An antibody facing this bulb-type lectin domain-containing protein from Pseudomonadota has a mixed chemical problem to solve. The site sets exposed aromatic and aliphatic side chains among acidic and basic ones, so a binder must cover nonpolar surface without leaving charges buried and unpaired.

Target: MGYDVHITRKENWFDKCGPAIALDEWKALTQSDPHMRLDGYASAVVGDGHVLRIDSAGLAVWTAYTGGGGSDCNAWFDFRQGNVVVKNPDGEILRKMWQLAQLLEAKVQGDECEVYGADGHVIL

Starting antibody Fv: VH: QVQLQQSAAELARPGASVKMSCKASGYELTNYRMHWIKQRPGQGLEWIGYIQPNSGYAEYNQKFRDKTTLTADKSSSTAYMQLSSLTSEDSAVYYCAREEKESESFDYWGQGTLVTVSA VL: QAVVTQESALTTSPGETVTLTCRSSTGVVGGGHDVNWVQEKPDHLFTGLIGGTTNRAPGVPARFSGSLIGDKAALTITGAQTEDEAIYFCALDLIRVRVFGGGTKLTVL

Here is the predicted structure of the unmutated complex.
Amino acid sequence: MGYDVHITRKENWFDKCGPAIALDEWKALTQSDPHMRLDGYASAVVGDGHVLRIDSAGLAVWTAYTGGGGSDCNAWFDFRQGNVVVKNPDGEILRKMWQLAQLLEAKVQGDECEVYGADGHVIL
Amino acid sequence: QVQLQQSAAELARPGASVKMSCKASGYELTNYRMHWIKQRPGQGLEWIGYIQPNSGYAEYNQKFRDKTTLTADKSSSTAYMQLSSLTSEDSAVYYCAREEKESESFDYWGQGTLVTVSA
Amino acid sequence: QAVVTQESALTTSPGETVTLTCRSSTGVVGGGHDVNWVQEKPDHLFTGLIGGTTNRAPGVPARFSGSLIGDKAALTITGAQTEDEAIYFCALDLIRVRVFGGGTKLTVL
């Protein structure tokens, strides 16, 4: 399990050109799923008590994620540059990513361009 | 085995730019994220960002986004960090560190590059 | 910025078990936020110990372990050795923000 995994329509997720997932498509998909919550931002307390808010219009949480036995973990799906990105997904999240990818006519591709199938394993 | 060899110390004036290097040996540079970390004298560590050498994708701490540029050259197995518009607050030691894939640790660090910004 | 808090200093003796902790001002550590532990020895010699909150880096002695205790991340050294005298930093991945703690100076007497 490496770094990041991407839901992408592009041949390679890092391509500057190619078909992109629209932000509104992603939002609509998350809103149609009763187990997705669209947050749209992250925040942190900085120096002398000020709050830093980092807007990410497509930042969503998969609320049905079990986290390997009931831990209070969140599975964040972050919209970036026409892709949806998850950091260090486990098999449960990879299976969810594949399901979402089918609905988006996209694929699930890791940082090193490996492609994931329906069971959360690399194809081939 | 794995080594990260960083370039020599830099002495620069305010407003200038510096570009430092981190040469990887003992492993394939393109297979691992390379992080950059700042340490000011007597202070802790600040995360600057990382680059994925295989794709050229870089992610930055917002604090450093306008200050830094991360690049990599696959053919020379070298990662680079450029600092622009230097001020005295940029005087620090800068480290490169590899992110190991399985443990996700910062397992190997370079020896650091000292940057001194002096009028 | 988020504040990541560590003990400033701890003292232990060879053979004892010591636990260093790491917490965030923004909430519960470990709830989807990966934790790294890094050792600094004199002359800025940095070595990674733990990533992904619990995963020991290759070659790191088994006496080092990472865990969650309550709302904190922890680095435990089981059977401390004199060579473990160092500064220990944690780093938290707080979604789009990666933050180091101030470091804990561990003295082994």
């Amino acid at each position: 399990m490496g770094y990041d995994v991407h839901i992408t329509r592009k041949e390679n997720w890092f391509d500057k050109c190619g078909p992109a997932i629209a932000l509104d498509e992603w939002k609509a998909l998350t809103q149609s799923d009763p187990h997705m919550r669209l947050d749209g931002y992250a925040s942190a307390v900085v120096g002398d008590g000020h709050v830093l808010r980092i807007d990410s219009a497509g930042l969503a949480v998969w609320t049905a994620y079990t986290g390997g036995g009931g831990s209070d973990c969140n599975a964040w799906f972050d919209f970036r540059q026409g892709n949806v990105v998850v950091k260090n997904p486990d098999g449960e999240i990879l299976r969810k990513m594949w399901q979402l990818a089918q609905l988006l006519e996209a694929k699930v591709q890791g940082d090193e361009c490996e492609v994931y199938g329906a069971d959360g394993h690399v194809i081939l | 085995q794995v080594q990260l060899q960083q370039s020599a110390a830099e002495l620069a004036r305010p407003g200038a730019s510096v570009k430092m290097s981190c040469k990887a040996s003992g492993y394939e540079l393109t297979n691992y994220r390379m992080h950059w970390i700042k340490q000011r004298p007597g202070q802790g560590l600040e995360w600057i960002g990382y680059i994925q050498p295989n794709s050229g994708y870089a992610e930055y701490n917002q604090k450093f986004r306008d200050k830094t540029t991360l690049t990599a050259d696959k053919s020379s197995s070298t990662a680079y960090m450029q600092l622009s518009s230097l001020t005295s607050e940029d005087s620090a030691v800068y480290y490169c560190a590899r992110e190991e894939k399985e443990s996700e640790s910062f397992d190997y660090w370079g020896q650091g590059t000292l940057v001194t910004v002096s009028a | 910025q988020a504040v990541v808090t560590q003990e400033s200093a701890l003292t232990t003796s060879p053979g004892e078990t010591v636990t260093l902790t790491c917490r965030s001002s923004t909430g519960v550590v470990g709830g989807g936020h990966d934790v790294n532990w890094v050792q600094e020895k004199p002359d800025h010699l940095f070595t990674g110990l733990i990533g992904g909150t619990t995963n020991r880096a290759p070659g790191v002695p088994a006496r080092f372990s990472g865990s969650l205790i309550g709302d904190k991340a922890a680095l435990t050294i089981t059977g401390a050795q004199t060579e473990d005298e160092a500064i220990y930093f944690c780093a938290l991945d707080l979604i789009r923000v990666r933050v180091f703690g101030g470091g804990t100076k561990l003295t082994v007497l």

Every structure and binding verdict here comes from computation, with nothing measured. Antibody residues are marked VH or VL, and numbering runs sequentially along each chain.

Problem: VL V28A shortens a CDR-L1 valine that has no stable contact with the target. Which label fits the prediction: beneficial, detrimental or neutral?

Solution: Neutral. The alanine rests against target V46, but so small a contact apparently adds little. The starting design remains the current lead.

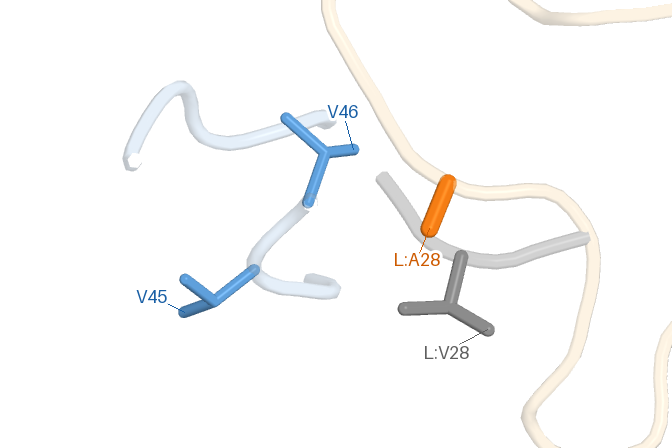
VL V28A near target V45 and V46, with the old binder overlaid on the new pose, the old side chain gray, the new one orange and target residues blue. These views use one predicted model apiece and draw its polar contacts as dashes; the text goes by what most predictions agree on, which may be fewer bonds.

Problem: VL I95Y replaces a CDR-L3 isoleucine that lies against target W76. Can the edit be regarded as beneficial for engaging the target?

Solution: No, it is predicted to be detrimental, and is dropped. The mutant has no reliable pose, so its contacts cannot explain why. Tyrosine may be too large for the space beside W76.

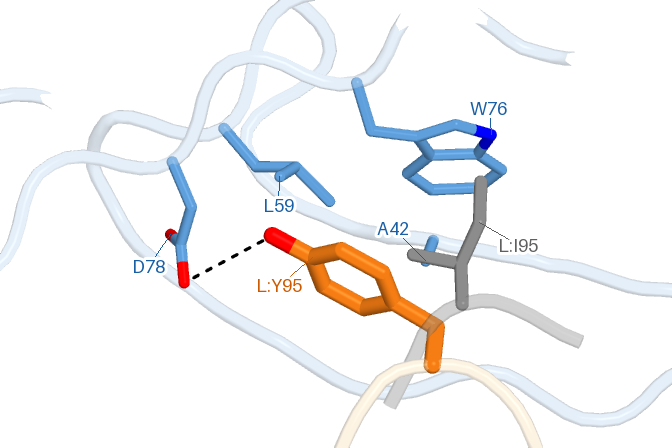
VL I95Y with target A42, L59, W76 and D78.

Problem: VH Y57R puts arginine in place of a CDR-H2 tyrosine that leans on target W13. Is binding lost?

Solution: Yes, predicted binding declines, and tyrosine stays. No dependable arrangement of the complex emerges, but a flexible, charged chain may be a poor substitute for a ring against tryptophan.

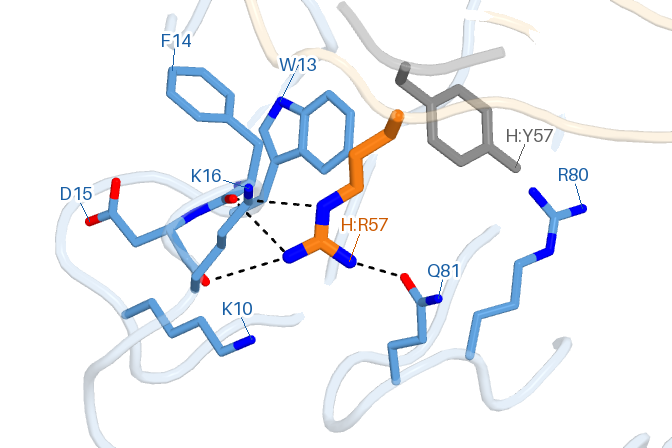
VH Y57R with target residues including W13, F14, R80 and Q81.

Problem: VH Y57D exchanges the same tyrosine, the partner of target W13, for a short acid. Is this neutral as far as binding goes?

Solution: No, it is computed to be detrimental and is set aside, again with an uncertain pose. Since both charges fare worse, the missing aromatic ring is the likelier shared cause.

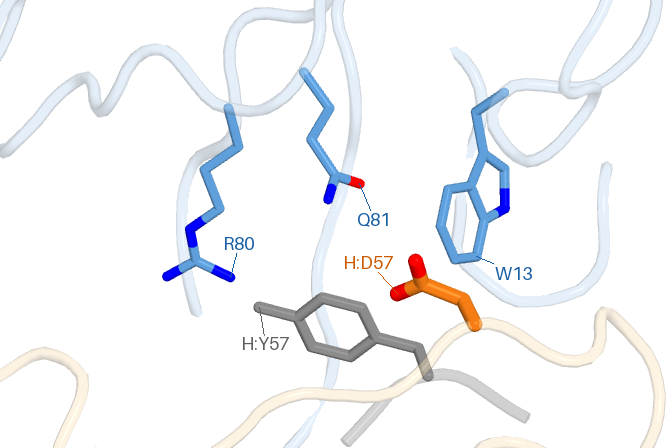
VH Y57D with target W13, R80 and Q81.

Problem: VH S55N gives an amide side chain to a CDR-H2 position where serine touches target F14. Would this likely compromise the antibody's hold?

Solution: Unlikely; the hold is predicted to tighten, and this mutant becomes the current lead. Asparagine still touches F14, while the pose shifts so that VH Y57 also meets F14 and VL I95 meets target D78. The benefit probably comes from this wider resettling.

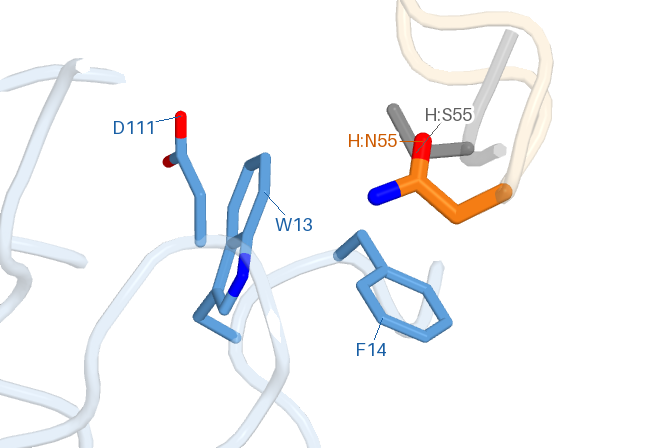
VH S55N with target W13, F14 and D111.

Problem: VL G31F adds a ring at a CDR-L1 glycine whose backbone hydrogen-bonds to target N74. Is the expected effect beneficial, detrimental or neutral?

Solution: Detrimental, so glycine is retained. Phenylalanine reaches target W76, but the N74 bond disappears, VL H33 leaves W76 and VL I95 leaves target D78. The ring seems to win its place by displacing existing contacts.

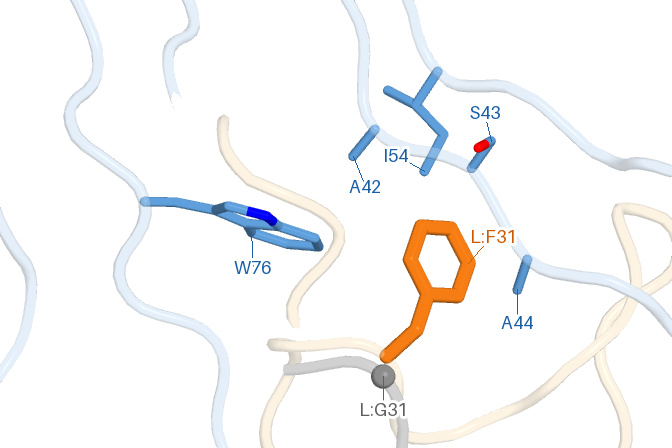
VL G31F with target A42, S43, A44, I54 and W76, the old binder overlaid on the new pose.

Problem: VL R98L substitutes leucine for a CDR-L3 arginine close to target K87, which is also positive. Can this count as beneficial for engagement?

Solution: Yes, it is predicted to be beneficial, and it joins VH S55N in the current lead. Leucine settles against target M1, and VH R33 gains a hydrogen bond to the backbone of target G2. Relief of repulsion and new nonpolar packing may both contribute.

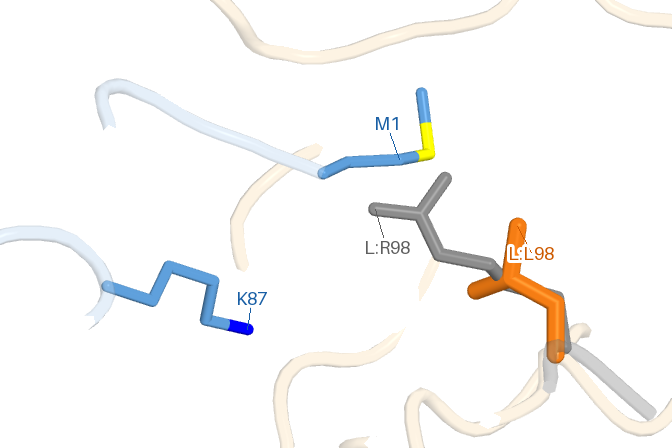
VL R98L with target M1 and K87.

Problem: VH E104R reverses the charge of a CDR-H3 glutamate that touches target G2 and hydrogen-bonds to target N88. Does binding suffer?

Solution: Yes, modelled binding declines, and the edit is discarded. Arginine keeps the G2 contact but lacks the N88 bond. A long cation may be unwelcome near the target's amino terminus and K87.

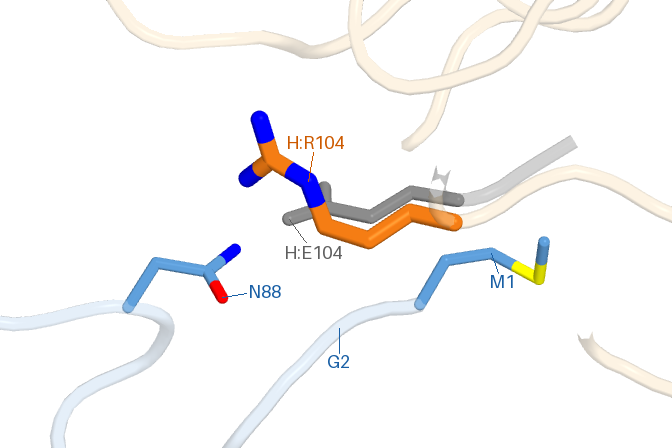
VH E104R with target M1, G2 and N88.

Problem: VL G31I places a branched side chain on the CDR-L1 glycine, which in the current lead only grazes target D72, C73 and N74. Is the change neutral?

Solution: No, it is predicted to be detrimental, so glycine stays. Isoleucine merely brushes N74, and a new contact between VH W47 and target M1 does not compensate. The contacts explain little, but both bulky replacements fare worse, suggesting that the loop needs glycine's small size or flexibility.

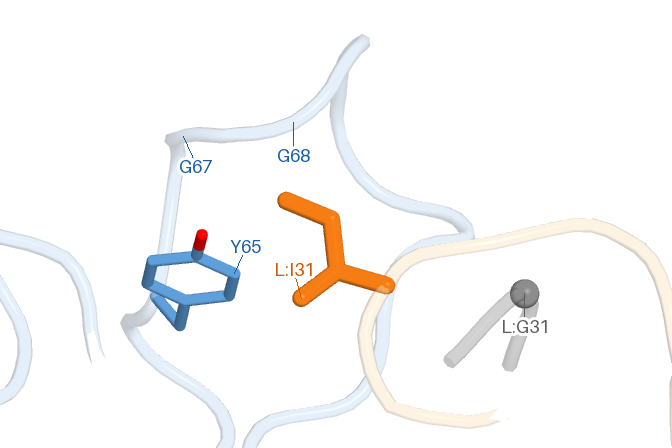
VL G31I with target Y65, G67 and G68, the old binder overlaid on the new pose.

Problem: VH R33S trims a CDR-H1 arginine that forms salt bridges with target D4 and D111 and hydrogen-bonds to the backbone of target G2. Is the hold likely to be compromised?

Solution: Yes, it is expected to loosen, and arginine is kept. Serine makes no lasting contact, and VH E99 also loses its hydrogen bond to G2. Arginine appears to anchor a polar network that serine is too short to reach.

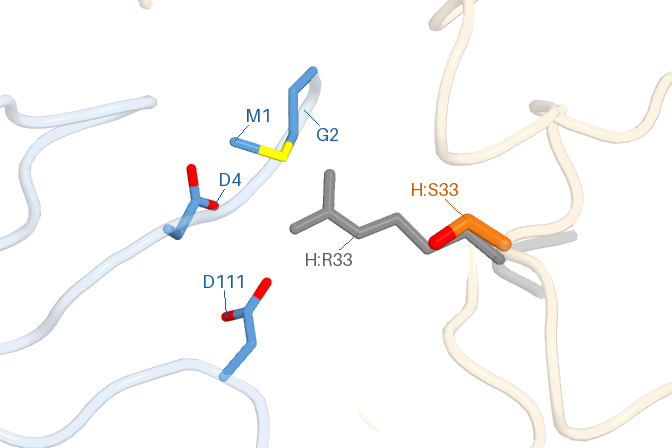
VH R33S with target M1, G2, D4 and D111.

Problem: VH E104T puts a small, uncharged residue in place of the glutamate that contacts target G2 and N88. Which label applies: beneficial, detrimental or neutral?

Solution: Neutral, by prediction, and the current lead stands. Threonine only skims target M1 and G2, while VL R96 comes to rest on target R80. The N88 bond is lost here too, so the setback with VH E104R more plausibly reflects arginine's charge or bulk.

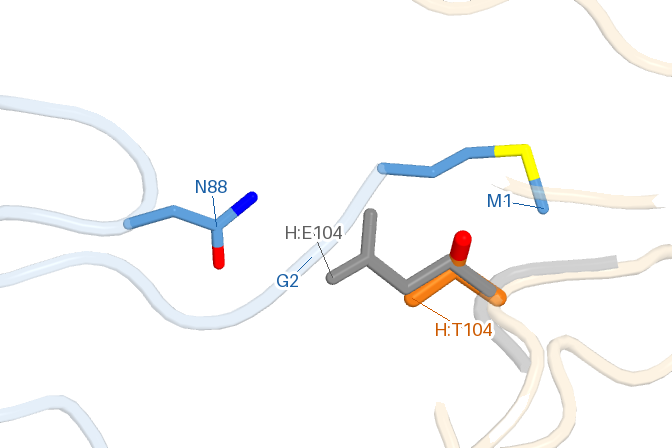
VH E104T with target M1, G2 and N88.

Problem: VL L94F enlarges a CDR-L3 leucine that scarcely reaches target A42, A44 and I54. Can it be regarded as beneficial for engaging the target?

Solution: Yes, computed binding improves, and the edit enters the current lead. The ring lies across target A42, S43, A44, L52 and I54, probably covering a largely nonpolar patch that leucine underfills. VL T5 gains contact with target G47, and VL R23 with V46 and G47. In exchange, VL I95 and R96 lose packing against target D78, and I95 gives up a backbone hydrogen bond to target R80.

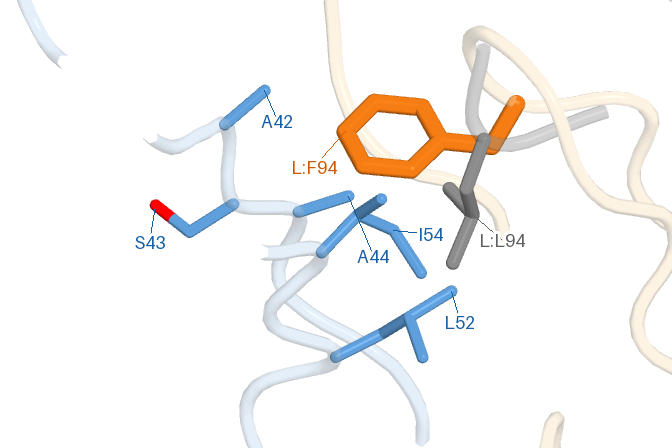
VL L94F with target A42, S43, A44, L52 and I54.

Problem: VH E99D removes one methylene from a CDR-H3 glutamate that lies against target M1 and hydrogen-bonds to the backbone of target G2. Is binding lost?

Solution: Yes, predicted binding falls, so glutamate remains. Aspartate still touches M1, but neither it nor VH R33 bonds to G2. With the charge unchanged, shorter reach is the probable cause.

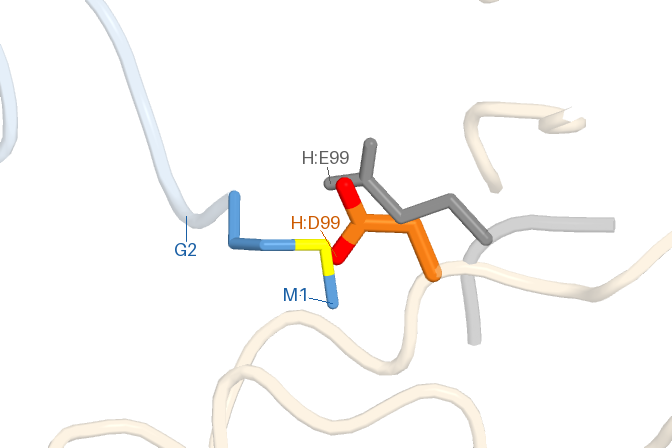
VH E99D with target M1 and G2.

Problem: VL V97I adds one carbon to a CDR-L3 valine resting on target I54. Is this neutral for binding?

Solution: Yes, it is modelled as neutral and is not carried forward. Isoleucine keeps the I54 contact, while VL V28 meets target W76 and VL R23 parts from target V46, changes that may roughly cancel.

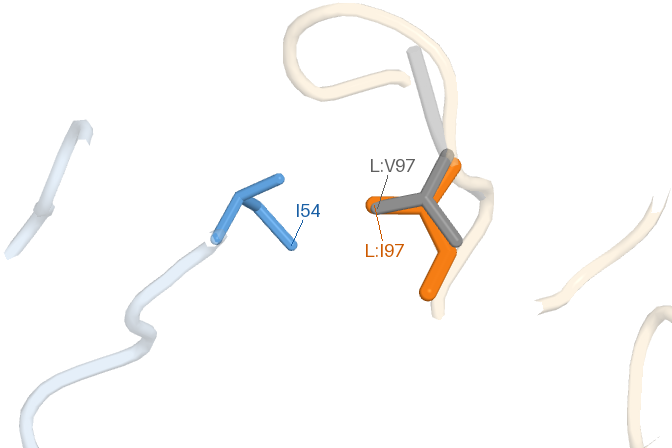
VL V97I with target I54.

The best design overall combines VH S55N, VL R98L and VL L94F. It has a confidently modelled interface and is predicted to bind far better than the starting antibody.

Final design: VH: QVQLQQSAAELARPGASVKMSCKASGYELTNYRMHWIKQRPGQGLEWIGYIQPNNGYAEYNQKFRDKTTLTADKSSSTAYMQLSSLTSEDSAVYYCAREEKESESFDYWGQGTLVTVSA VL: QAVVTQESALTTSPGETVTLTCRSSTGVVGGGHDVNWVQEKPDHLFTGLIGGTTNRAPGVPARFSGSLIGDKAALTITGAQTEDEAIYFCALDFIRVLVFGGGTKLTVL

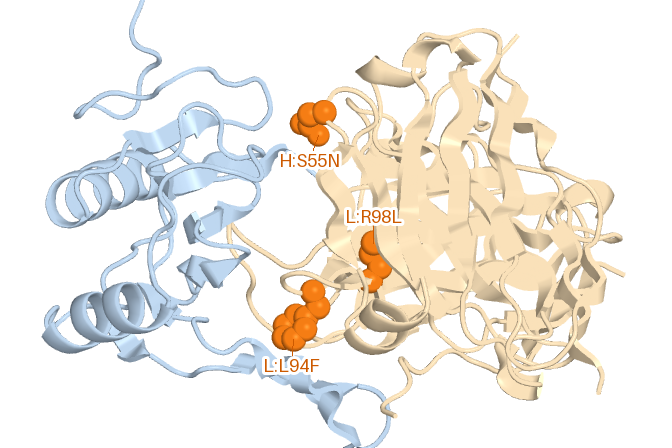
The whole final complex, with the target pale blue, the antibody pale orange and side chains that differ from the start as orange spheres.

The predictions favor fitted nonpolar side chains in CDR-L3: phenylalanine at VL 94 over the target's strand patch around A44, L52 and I54, isoleucine at VL 95 against W76, and leucine at VL 98 against M1. VL 97 accepts valine or isoleucine. Facing target W13 and F14, they favor an aromatic ring at VH 57 alongside asparagine at VH 55.

Among polar contacts, they favor long side chains, with VH R33 spanning target D4 and D111 and VH E99 reaching the backbone of G2. Salt bridges from VH E59, VL D93 and VL R96 to target R80, K87 and D78, respectively, also appear in the model, though no mutant tests them. The predictions argue against arginine at VL 98 or VH 104, bulk at VL 31, tyrosine at VL 95, either charge at VH 57, and shortening VH R33 or E99.